# Side-chain swaps in a nanobody against a phosphopantetheine-binding protein

The target is a phosphopantetheine-binding protein from Actinomycetes, or possibly one domain of it.

Target sequence: MTAFEAVRSSLLEVVPEVDPAQVVPGRALAELGCTSIDRAEIVMLAMERLGLDVPVAEFGGLDDIDAIVGLLARHG

Starting nanobody, numbered sequentially along the chain: QLQLVESGGGLVQAGGSLRLSCTASGSMEKNGWFRQGPGKEREFVAVIRRSGGKPYYVDSVKGRFTISRDNAKNTLYLQMNSLKSEDTAVYYCAARPEDEYGLEYWGKGTRVTVSS

Modelled complex:
């Protein structure tokens, strides 16, 4: 499972209201209607699916799918 | 408009316990606890869904803090055990209403001070 696949699947599970076609690299989570609670849940679920244990503070300031995926990929 | 009221904060010695409560004016789809320590940015602490999904915790509190909710009372809890000075912060309840996609609401916070 790639980092992108983990983030995408987690996002769609956490916020099923999101249009799957809009979940593309470069898209900000806020643009998709993801709240601060949603973002935390998405990140934690994606890490669980990848078997990663990244400190949550490292995701600070990462606002879009590419940035989150990039951080996860660097730790995987 | 969802309103959230936190309570249960206070002064406690290191190693002690506190239980925070957050009562909402209506049903919550998701809710969680965040905290902001002195001179620090607000950080995620814990999150739980209304449907009883797996709760998630920041690593620094895992095994010490337990998030739970009472759906009949629209109330979120945070049981904090084995408190450390690093846990000193204003704790905020946040929630997403069941019928309001893309919106979240915050309480005013409750202060927790852990003395050594």
């Amino acid at each position: 499972m790639t980092a992108f696949e983990a983030v995408r699947s987690s996002l769609l599970e956490v916020v099923p209201e999101v249009d799957p076609a809009q979940v593309v690299p470069g898209r900000a989570l806020a643009e998709l209607g993801c709240t601060s609670i949603d973002r935390a849940e998405i990140v934690m679920l994606a890490m669980e699916r990848l078997g990663l244990d990244v400190p949550v503070a490292e995701f600070g300031g990462l606002d879009d799918i590419d940035a989150i995926v990039g951080l996860l990929a660097r730790h995987g | 408009q969802l309103q959230l009221v936190e309570s249960g904060g206070g002064l406690v010695q290191a190693g002690g316990s506190l239980r925070l409560s957050c009562t909402a004016s209506g049903s919550m789809e998701k809710n969680g606890w965040f905290r902001q320590g002195p001179g620090k940015e607000r950080e995620f602490v814990a999150v739980i869904r209304r449907s009883g999904g797996k709760p998630y915790y920041v690593d620094s509190v895992k095994g010490r803090f337990t998030i739970s909710r009472d759906n009949a009372k629209n109330t979120l809890y945070l049981q904090m055990n084995s408190l450390k000075s690093e846990d000193t912060a204003v704790y905020y309840c946040a929630a997403r209403p069941e019928d309001e996609y893309g919106l979240e609401y915050w309480g005013k916070g409750t202060r927790v001070t852990v003395s050594s």

All structures here are predicted, and every verdict on binding is computed from their interfaces rather than measured.

1. With Y56F and R96H together, the nanobody is predicted to bind better than the starting design. Binder Y56 lies against target E41, M44 and L45 and hydrogen-bonds to E48. Phenylalanine gives up that bond but keeps the packing, as a ring on a partly hydrophobic helix face can. At binder position 96, arginine's salt bridge to target E17 gives way to a histidine that hydrogen-bonds to T35 and rests against T35 and I37. Binder E104 also gains contact with target I37, and binder D59 bonds to the backbone of target V56. A closer fit around T35 and I37 may be the benefit, though neither swap can be credited alone. This mutant becomes the current lead.

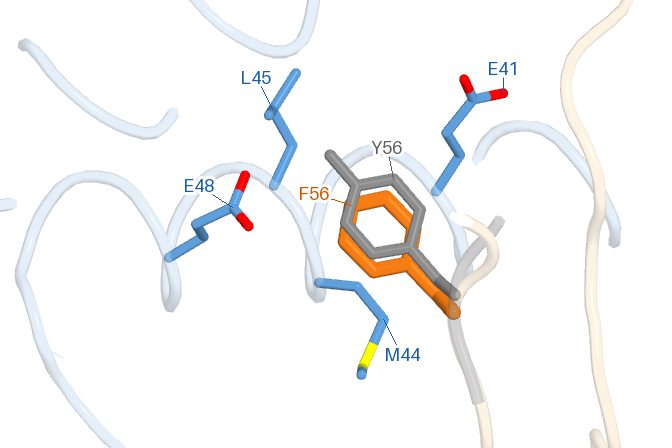
Y56F beside target E41, M44, L45 and E48, with the old side chain in gray, the new one in orange and target residues in blue. Only one of the repeated predictions is pictured each time, with dashes for its possible hydrogen bonds; the text counts only contacts that most of the models share.

2. Adding E29G and K30A improves predicted binding. Binder position 29 has no lasting contact with the target in either form. K30 has plenty: a hydrogen bond to the backbone of target V14, packing against I37, and salt bridges to D38 and E41. Alanine merely grazes I37 and E41. The salt bridges from binder R49 to target E41 and binder K54 to target E48 also go, as does binder Y101's bond to the backbone of target L32, although Y101 now reaches P16. So many losses do not readily explain a gain. Perhaps the lysine costs more to desolvate than it repays, or glycine lets the loop relax. Both swaps are carried forward.

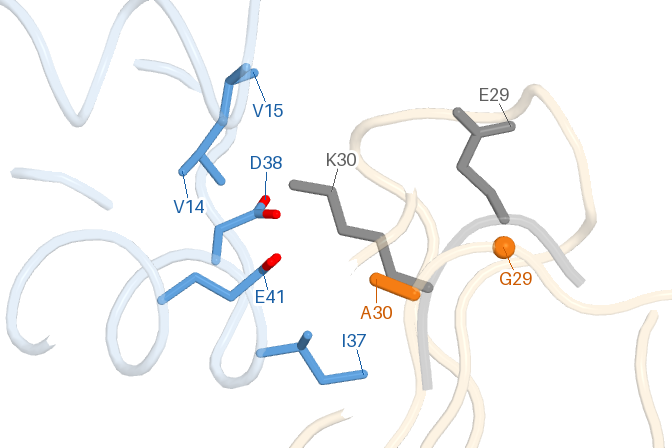
K30A and E29G, shown with target V14, V15, I37, D38 and E41.

3. The mutant carrying G32V and Y101V scores far below the current lead. Binder G32 sits just within reach of target I37, while binder Y101 spreads its ring over the target loop at V15, P16 and E17. After the swaps, the nanobody cannot be placed reliably on the target, so there are no new contacts to read. Crowding at 32 and loss of the ring at 101 are both plausible causes, and neither swap is kept.

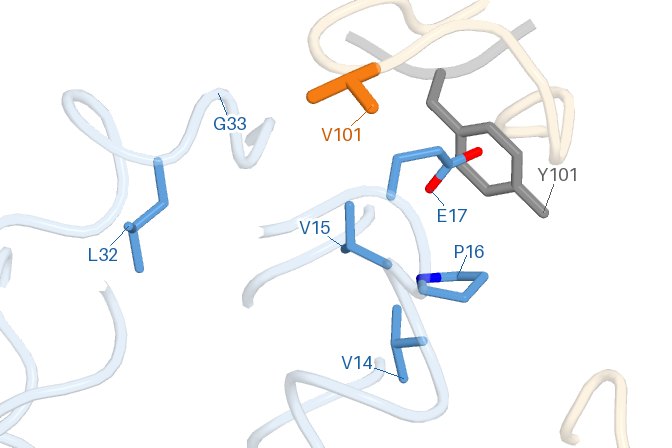
Y101V with target V14 through E17, L32 and G33.

4. F56K paired with H96V sharply reduces predicted binding. Where binder F56 covers target E41, M44 and L45, lysine holds only M44. Valine at 96 still touches target T35 but loses histidine's hydrogen bond and its contact with I37. Binder V58 and D59 also let go of target V56, and the return of the bridge from binder R49 to target E41 does not compensate. A lysine might look suited to this acidic helix, but thinner packing at both swapped positions probably matters more.

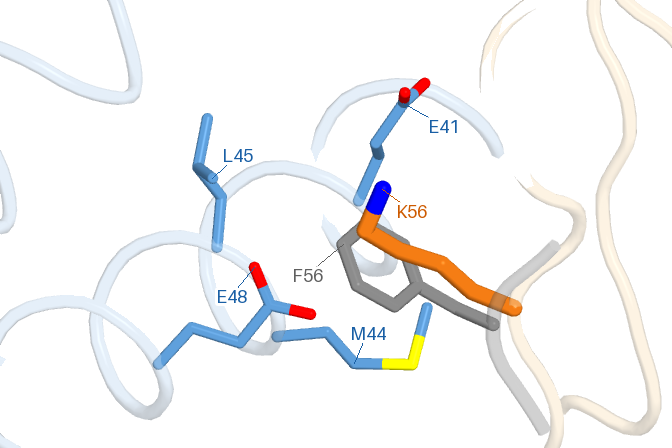
F56K next to target E41, M44, L45 and E48.

5. Y101I on its own is expected to make a much weaker binder. Isoleucine retains contact with target E17 but no longer covers V15 or P16. Binder R49 and K54 regain their salt bridges to target E41 and E48, without rescuing the mutant. Since this swap is isolated, it suggests that hydrophobicity is not enough at 101: the target loop seems to need the reach and flat face of a ring, a shape that commonly sits well against proline.

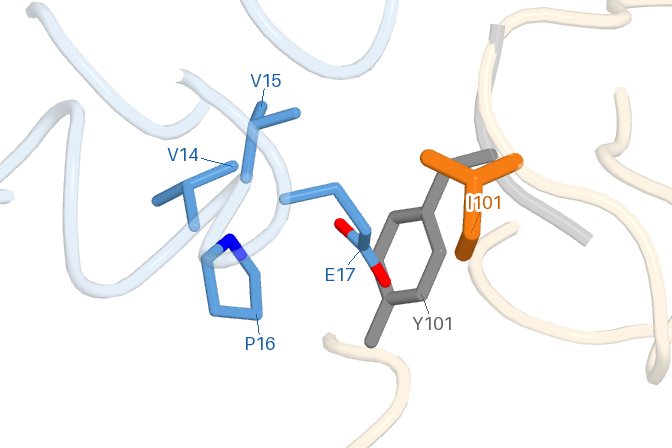
Y101I beside target V14, V15, P16 and E17.

6. The L103K mutant is predicted to bind far worse. Leucine and lysine alike only brush target T35, so the notable changes are indirect. Binder H96 loses its hydrogen bond to target T35 and its packing against I37, and binder D59 loses its backbone bond to target V56. New polar contacts form with target E13, V14 and E48, but do not make up the difference. One reading is that L103 supports the binder loop that presents H96, a job a flexible, charged side chain does poorly.

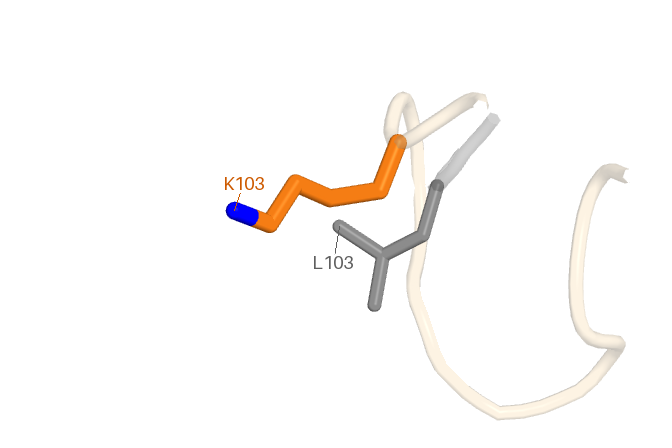
L103K, with no target residue near enough to be drawn.

7. Combining N31L with Y101P leaves predicted binding greatly reduced. Binder residue 31 stays at the fringe of target I37 either way. Proline at 101 gives up tyrosine's packing across target V15, P16 and E17 and scarcely reaches E17, and it may also distort the binder loop by restricting its backbone. That loss resembles the one in mutant 5 and could account for the result, but a cost from the leucine cannot be excluded.

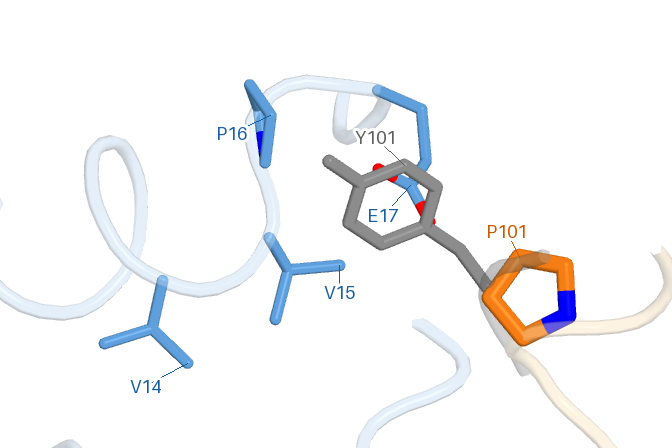
Y101P and the target stretch from V14 to E17.

8. G32Y alone scores far below the current lead. Glycine makes only glancing contact with target I37, yet replacing it with tyrosine leaves no dependable model of the complex. The likely reason is steric: target I37 nestles among binder F34, A94, H96 and E104, and a large ring nearby could block that approach or disturb the nanobody's own packing. A residue with almost no contacts can still matter for the room it leaves.

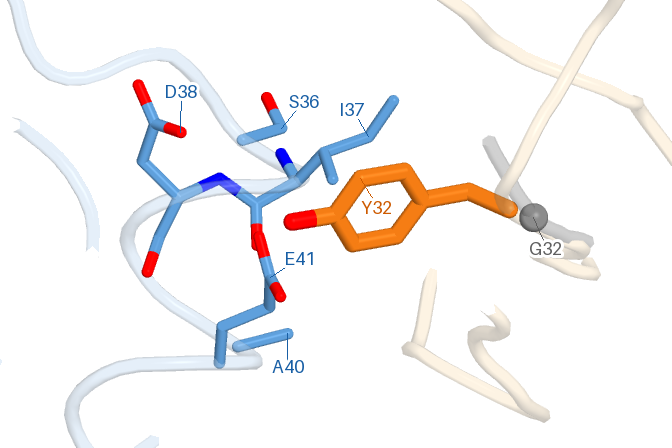
G32Y laid onto the earlier design's pose, with target S36, I37, D38, A40 and E41.

9. With R50W and H96E, the nanobody is expected to be a far weaker binder. In the current lead, binder R50 hardly meets target E41, whereas binder H96 is firmly engaged with T35 and I37. The mutant has no trustworthy docked arrangement, so any explanation is conjecture. Glutamate at 96 would bring negative charge near target D38, which ought to be unfavorable, but the bulky tryptophan may contribute as well.

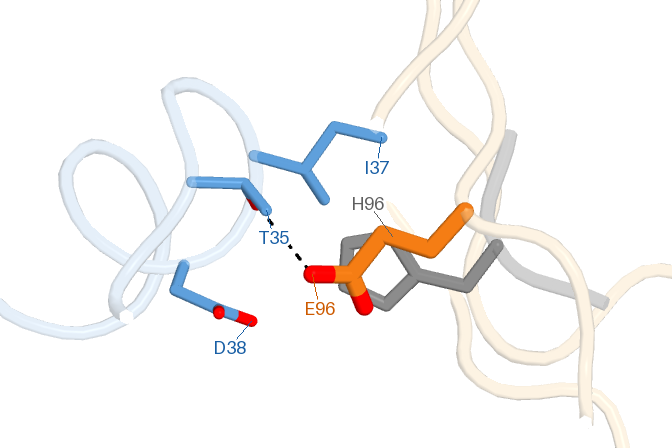
H96E alongside target T35, I37 and D38.

10. Y101V together with L103Y is predicted to bind much worse. Valine at 101 leaves target V15, P16 and E17 for G33, and the neighboring binder G102 forms a backbone hydrogen bond with that same glycine. Tyrosine at 103, like leucine, only skims target T35. Meanwhile binder H96 loses target I37, and binder E104 loses its hydrogen bond to T35. The loop appears to settle differently, with new contacts that are a poor exchange for the old.

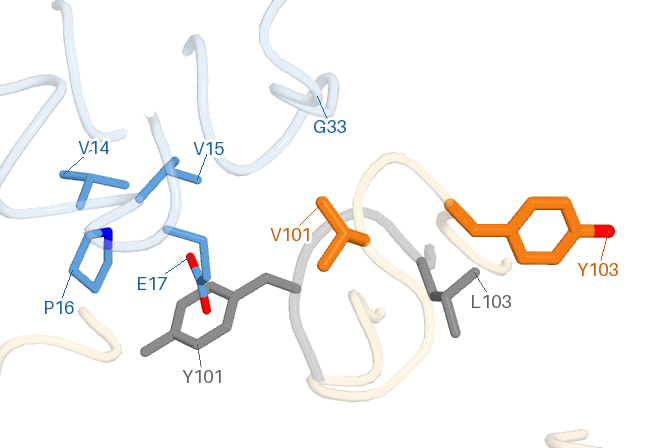
Y101V and L103Y with target V14 through E17 and G33.

11. The single swap N31A improves predicted binding. Asparagine and alanine both lie at the edge of target I37, and no contact is clearly gained or lost elsewhere, so the contacts do not explain the gain. A small side chain may suit the local backbone better, or spare the binder a partly buried amide. A31 joins G29, A30, F56 and H96 in the current lead.

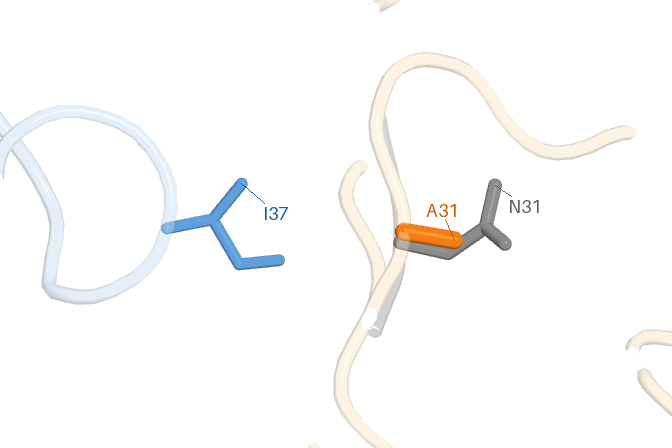
N31A near target I37.

12. When G32N and F56Y are made together, predicted binding falls steeply. Beforehand, binder G32 lies just beside target I37 and binder F56 rests on M44 and L45; afterward, the nanobody's placement is too uncertain to assign contacts. Tyrosine at 56 is compatible with a defined interface in the starting design, whereas mutants 3 and 8 also replace G32 and also lose their placement. Suspicion therefore falls mainly on the asparagine, although this pair does not isolate it.

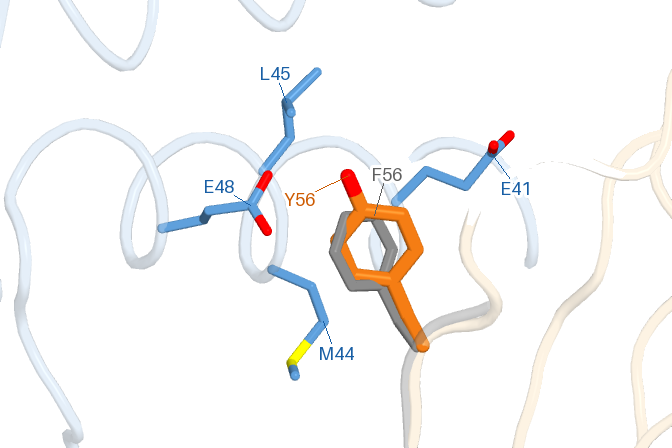
F56Y laid onto the earlier design's pose, with target E41, M44, L45 and E48.

13. Y101I, now in the background containing A31, scores far below the current lead. As in mutant 5, isoleucine keeps target E17 and surrenders V15 and P16, while binder R49 picks up a salt bridge to target E41. Getting the same result in both backgrounds strengthens the inference that covering this target loop is worth more than the added charge pair.

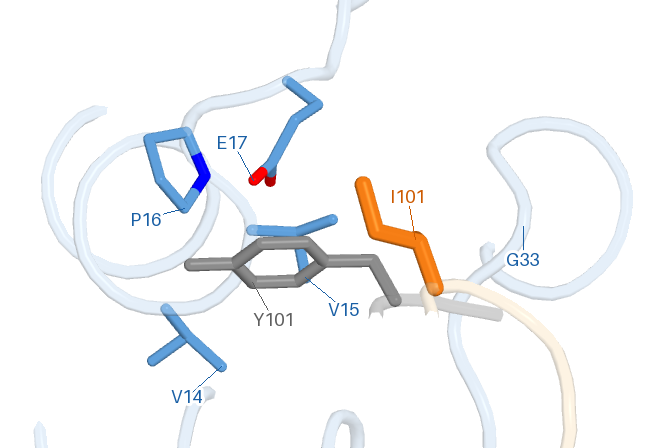
Y101I shown with target V14, V15, P16, E17 and G33.

14. A95V plus Y101W gives what is expected to be a much weaker binder. Tryptophan covers target V15, P16 and E17 just as tyrosine does, and binder residue 95 remains marginal to target I37. Only the bond from binder D59 to the backbone of target V56 disappears, which hardly explains so large a drop. The branched valine may strain the base of the binder loop, or the larger ring may fit less well than its contacts imply; the two cannot be separated here.

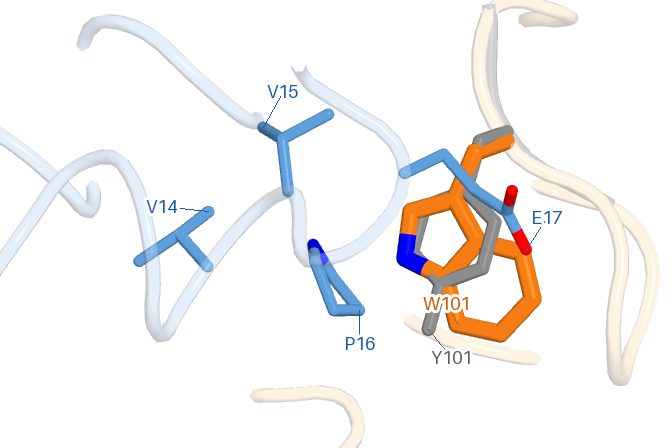
Y101W beside target V14, V15, P16 and E17.

15. Made by itself, Y101V greatly reduces predicted binding. Valine touches target E17 but falls short of V15 and P16, and a new salt bridge from binder R49 to target E13 does not offset that. Short, branched side chains thus seem unable to stand in for the ring. This swap may well have been enough to damage mutants 3 and 10, whatever its partners did.

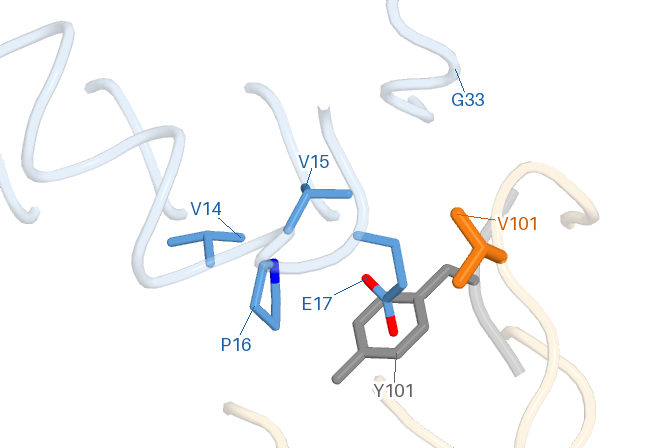
Y101V with the target's V14 to E17 segment and G33.

16. G52D leaves predicted binding essentially unchanged. Neither glycine nor aspartate holds a stable contact with the target, which probably explains why an extra negative charge is tolerated against so acidic a partner. Binder R49 gains salt bridges to target E13 and E41 with no evident net benefit. The current lead keeps G52.

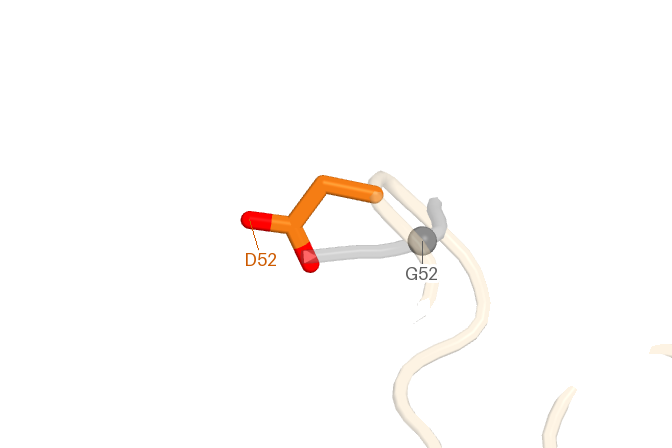
G52D, with no target residue within drawing distance.

17. The A95Y mutant is predicted to bind far worse. Tyrosine, like alanine, has only a marginal contact with target I37, and the other contacts persist, so they offer no explanation. Binder position 95 lies between A94 and H96, which both press against I37, and extra bulk may disturb the structure supporting them. That would also fit mutant 14, where valine occupies this position.

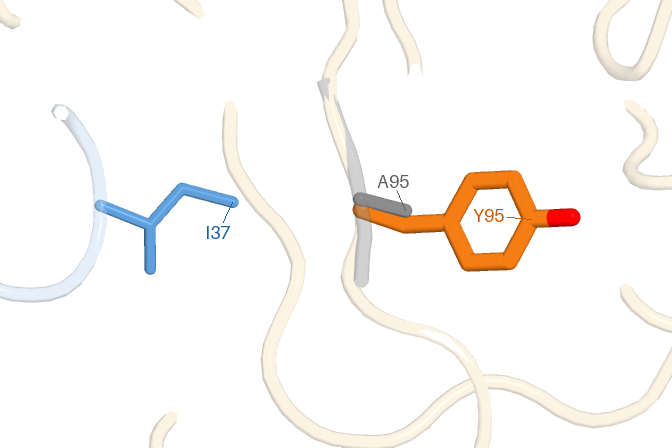
A95Y near target I37.

18. L103I scores about level with the current lead. Both side chains make only passing contact with target T35. Binder E104 loses its hydrogen bond to T35 and its packing against I37, apparently at little cost. Set beside the lysine of mutant 6, this suggests that position 103 accepts an aliphatic side chain of similar size much more readily than a charged one. Leucine is retained.

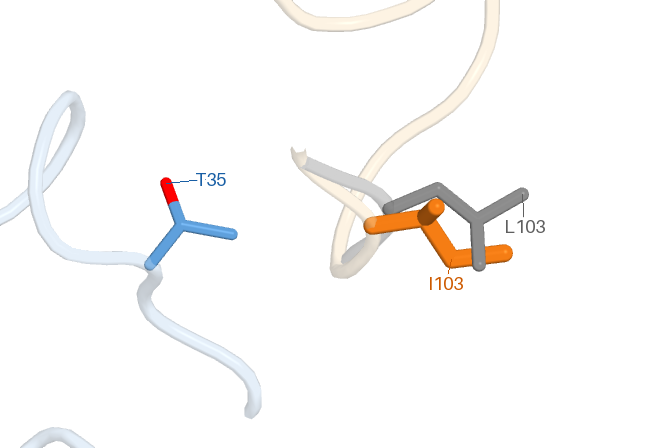
L103I near target T35.

19. With F56Y and H96K, predicted binding is reduced. Tyrosine keeps target M44, leaves L45, and reaches target M47, V56 and F59 while hydrogen-bonding to the backbone of target V54. Lysine at 96 still lies against target I37 but trades the T35 contacts for salt bridges to D38 and E41. Binder V47 moves from target E41 to A40, and binder V58 and D59 lose target V56, suggesting that the nanobody has shifted. The new arrangement looks chemically reasonable but seemingly does not repay what it displaces, and neither swap is kept.

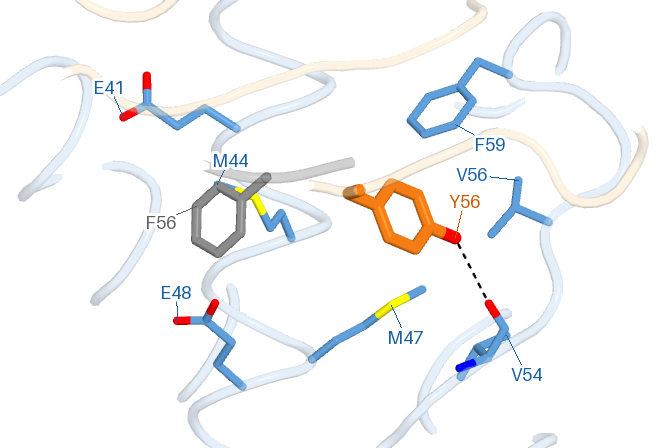
F56Y among target E41, M44, M47, E48, V54, V56 and F59.

The best design overall is mutant 11, which carries E29G, K30A, N31A, Y56F and R96H. It is predicted to bind far better than the starting nanobody, and its interface is modelled with confidence.

Final sequence: QLQLVESGGGLVQAGGSLRLSCTASGSMGAAGWFRQGPGKEREFVAVIRRSGGKPFYVDSVKGRFTISRDNAKNTLYLQMNSLKSEDTAVYYCAAHPEDEYGLEYWGKGTRVTVSS

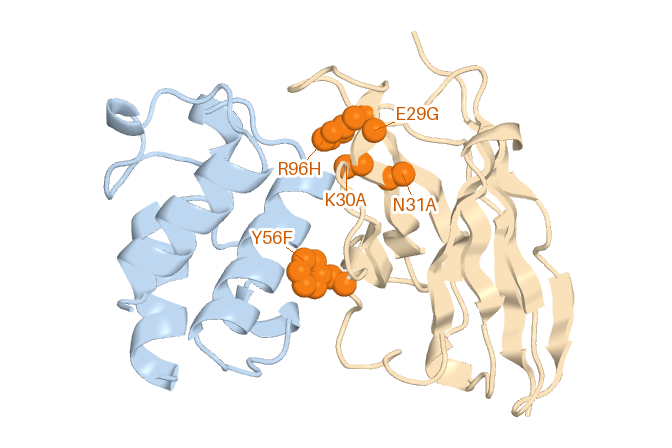
The whole final complex, with the target in pale blue, the binder in pale orange and side chains that differ from the start as orange spheres.

The predictions favor a binder that fits closely around target T35, S36 and I37. Binder F34 and A94 supply packing there, H96 combines packing with a hydrogen bond to T35, and E104 bonds to T35, S36 and the backbone of S36 and I37. On one flank, they favor tyrosine at binder 101 to span target V15, P16 and E17. On the other, the modelled interface is largely hydrophobic, with binder F44 and F56 over target A40, M44 and L45, and binder V58 on target V56. Binder V47 and R49 rest against target E41, while binder K54 and D59 add polar links to target E48 and the V56 backbone. F56 and H96 are supported only as a pair, as are G29 and A30.

Behind these contacts, the predictions favor small residues at binder positions 29 to 32, particularly alanine at 31 and glycine at 32, along with alanine at 95 and leucine or isoleucine at 103. They disfavor added bulk at 32 or 95, short aliphatic side chains at 101, and lysine at 103. Although the target is acidic, they give no reason to trade close packing for more salt bridges.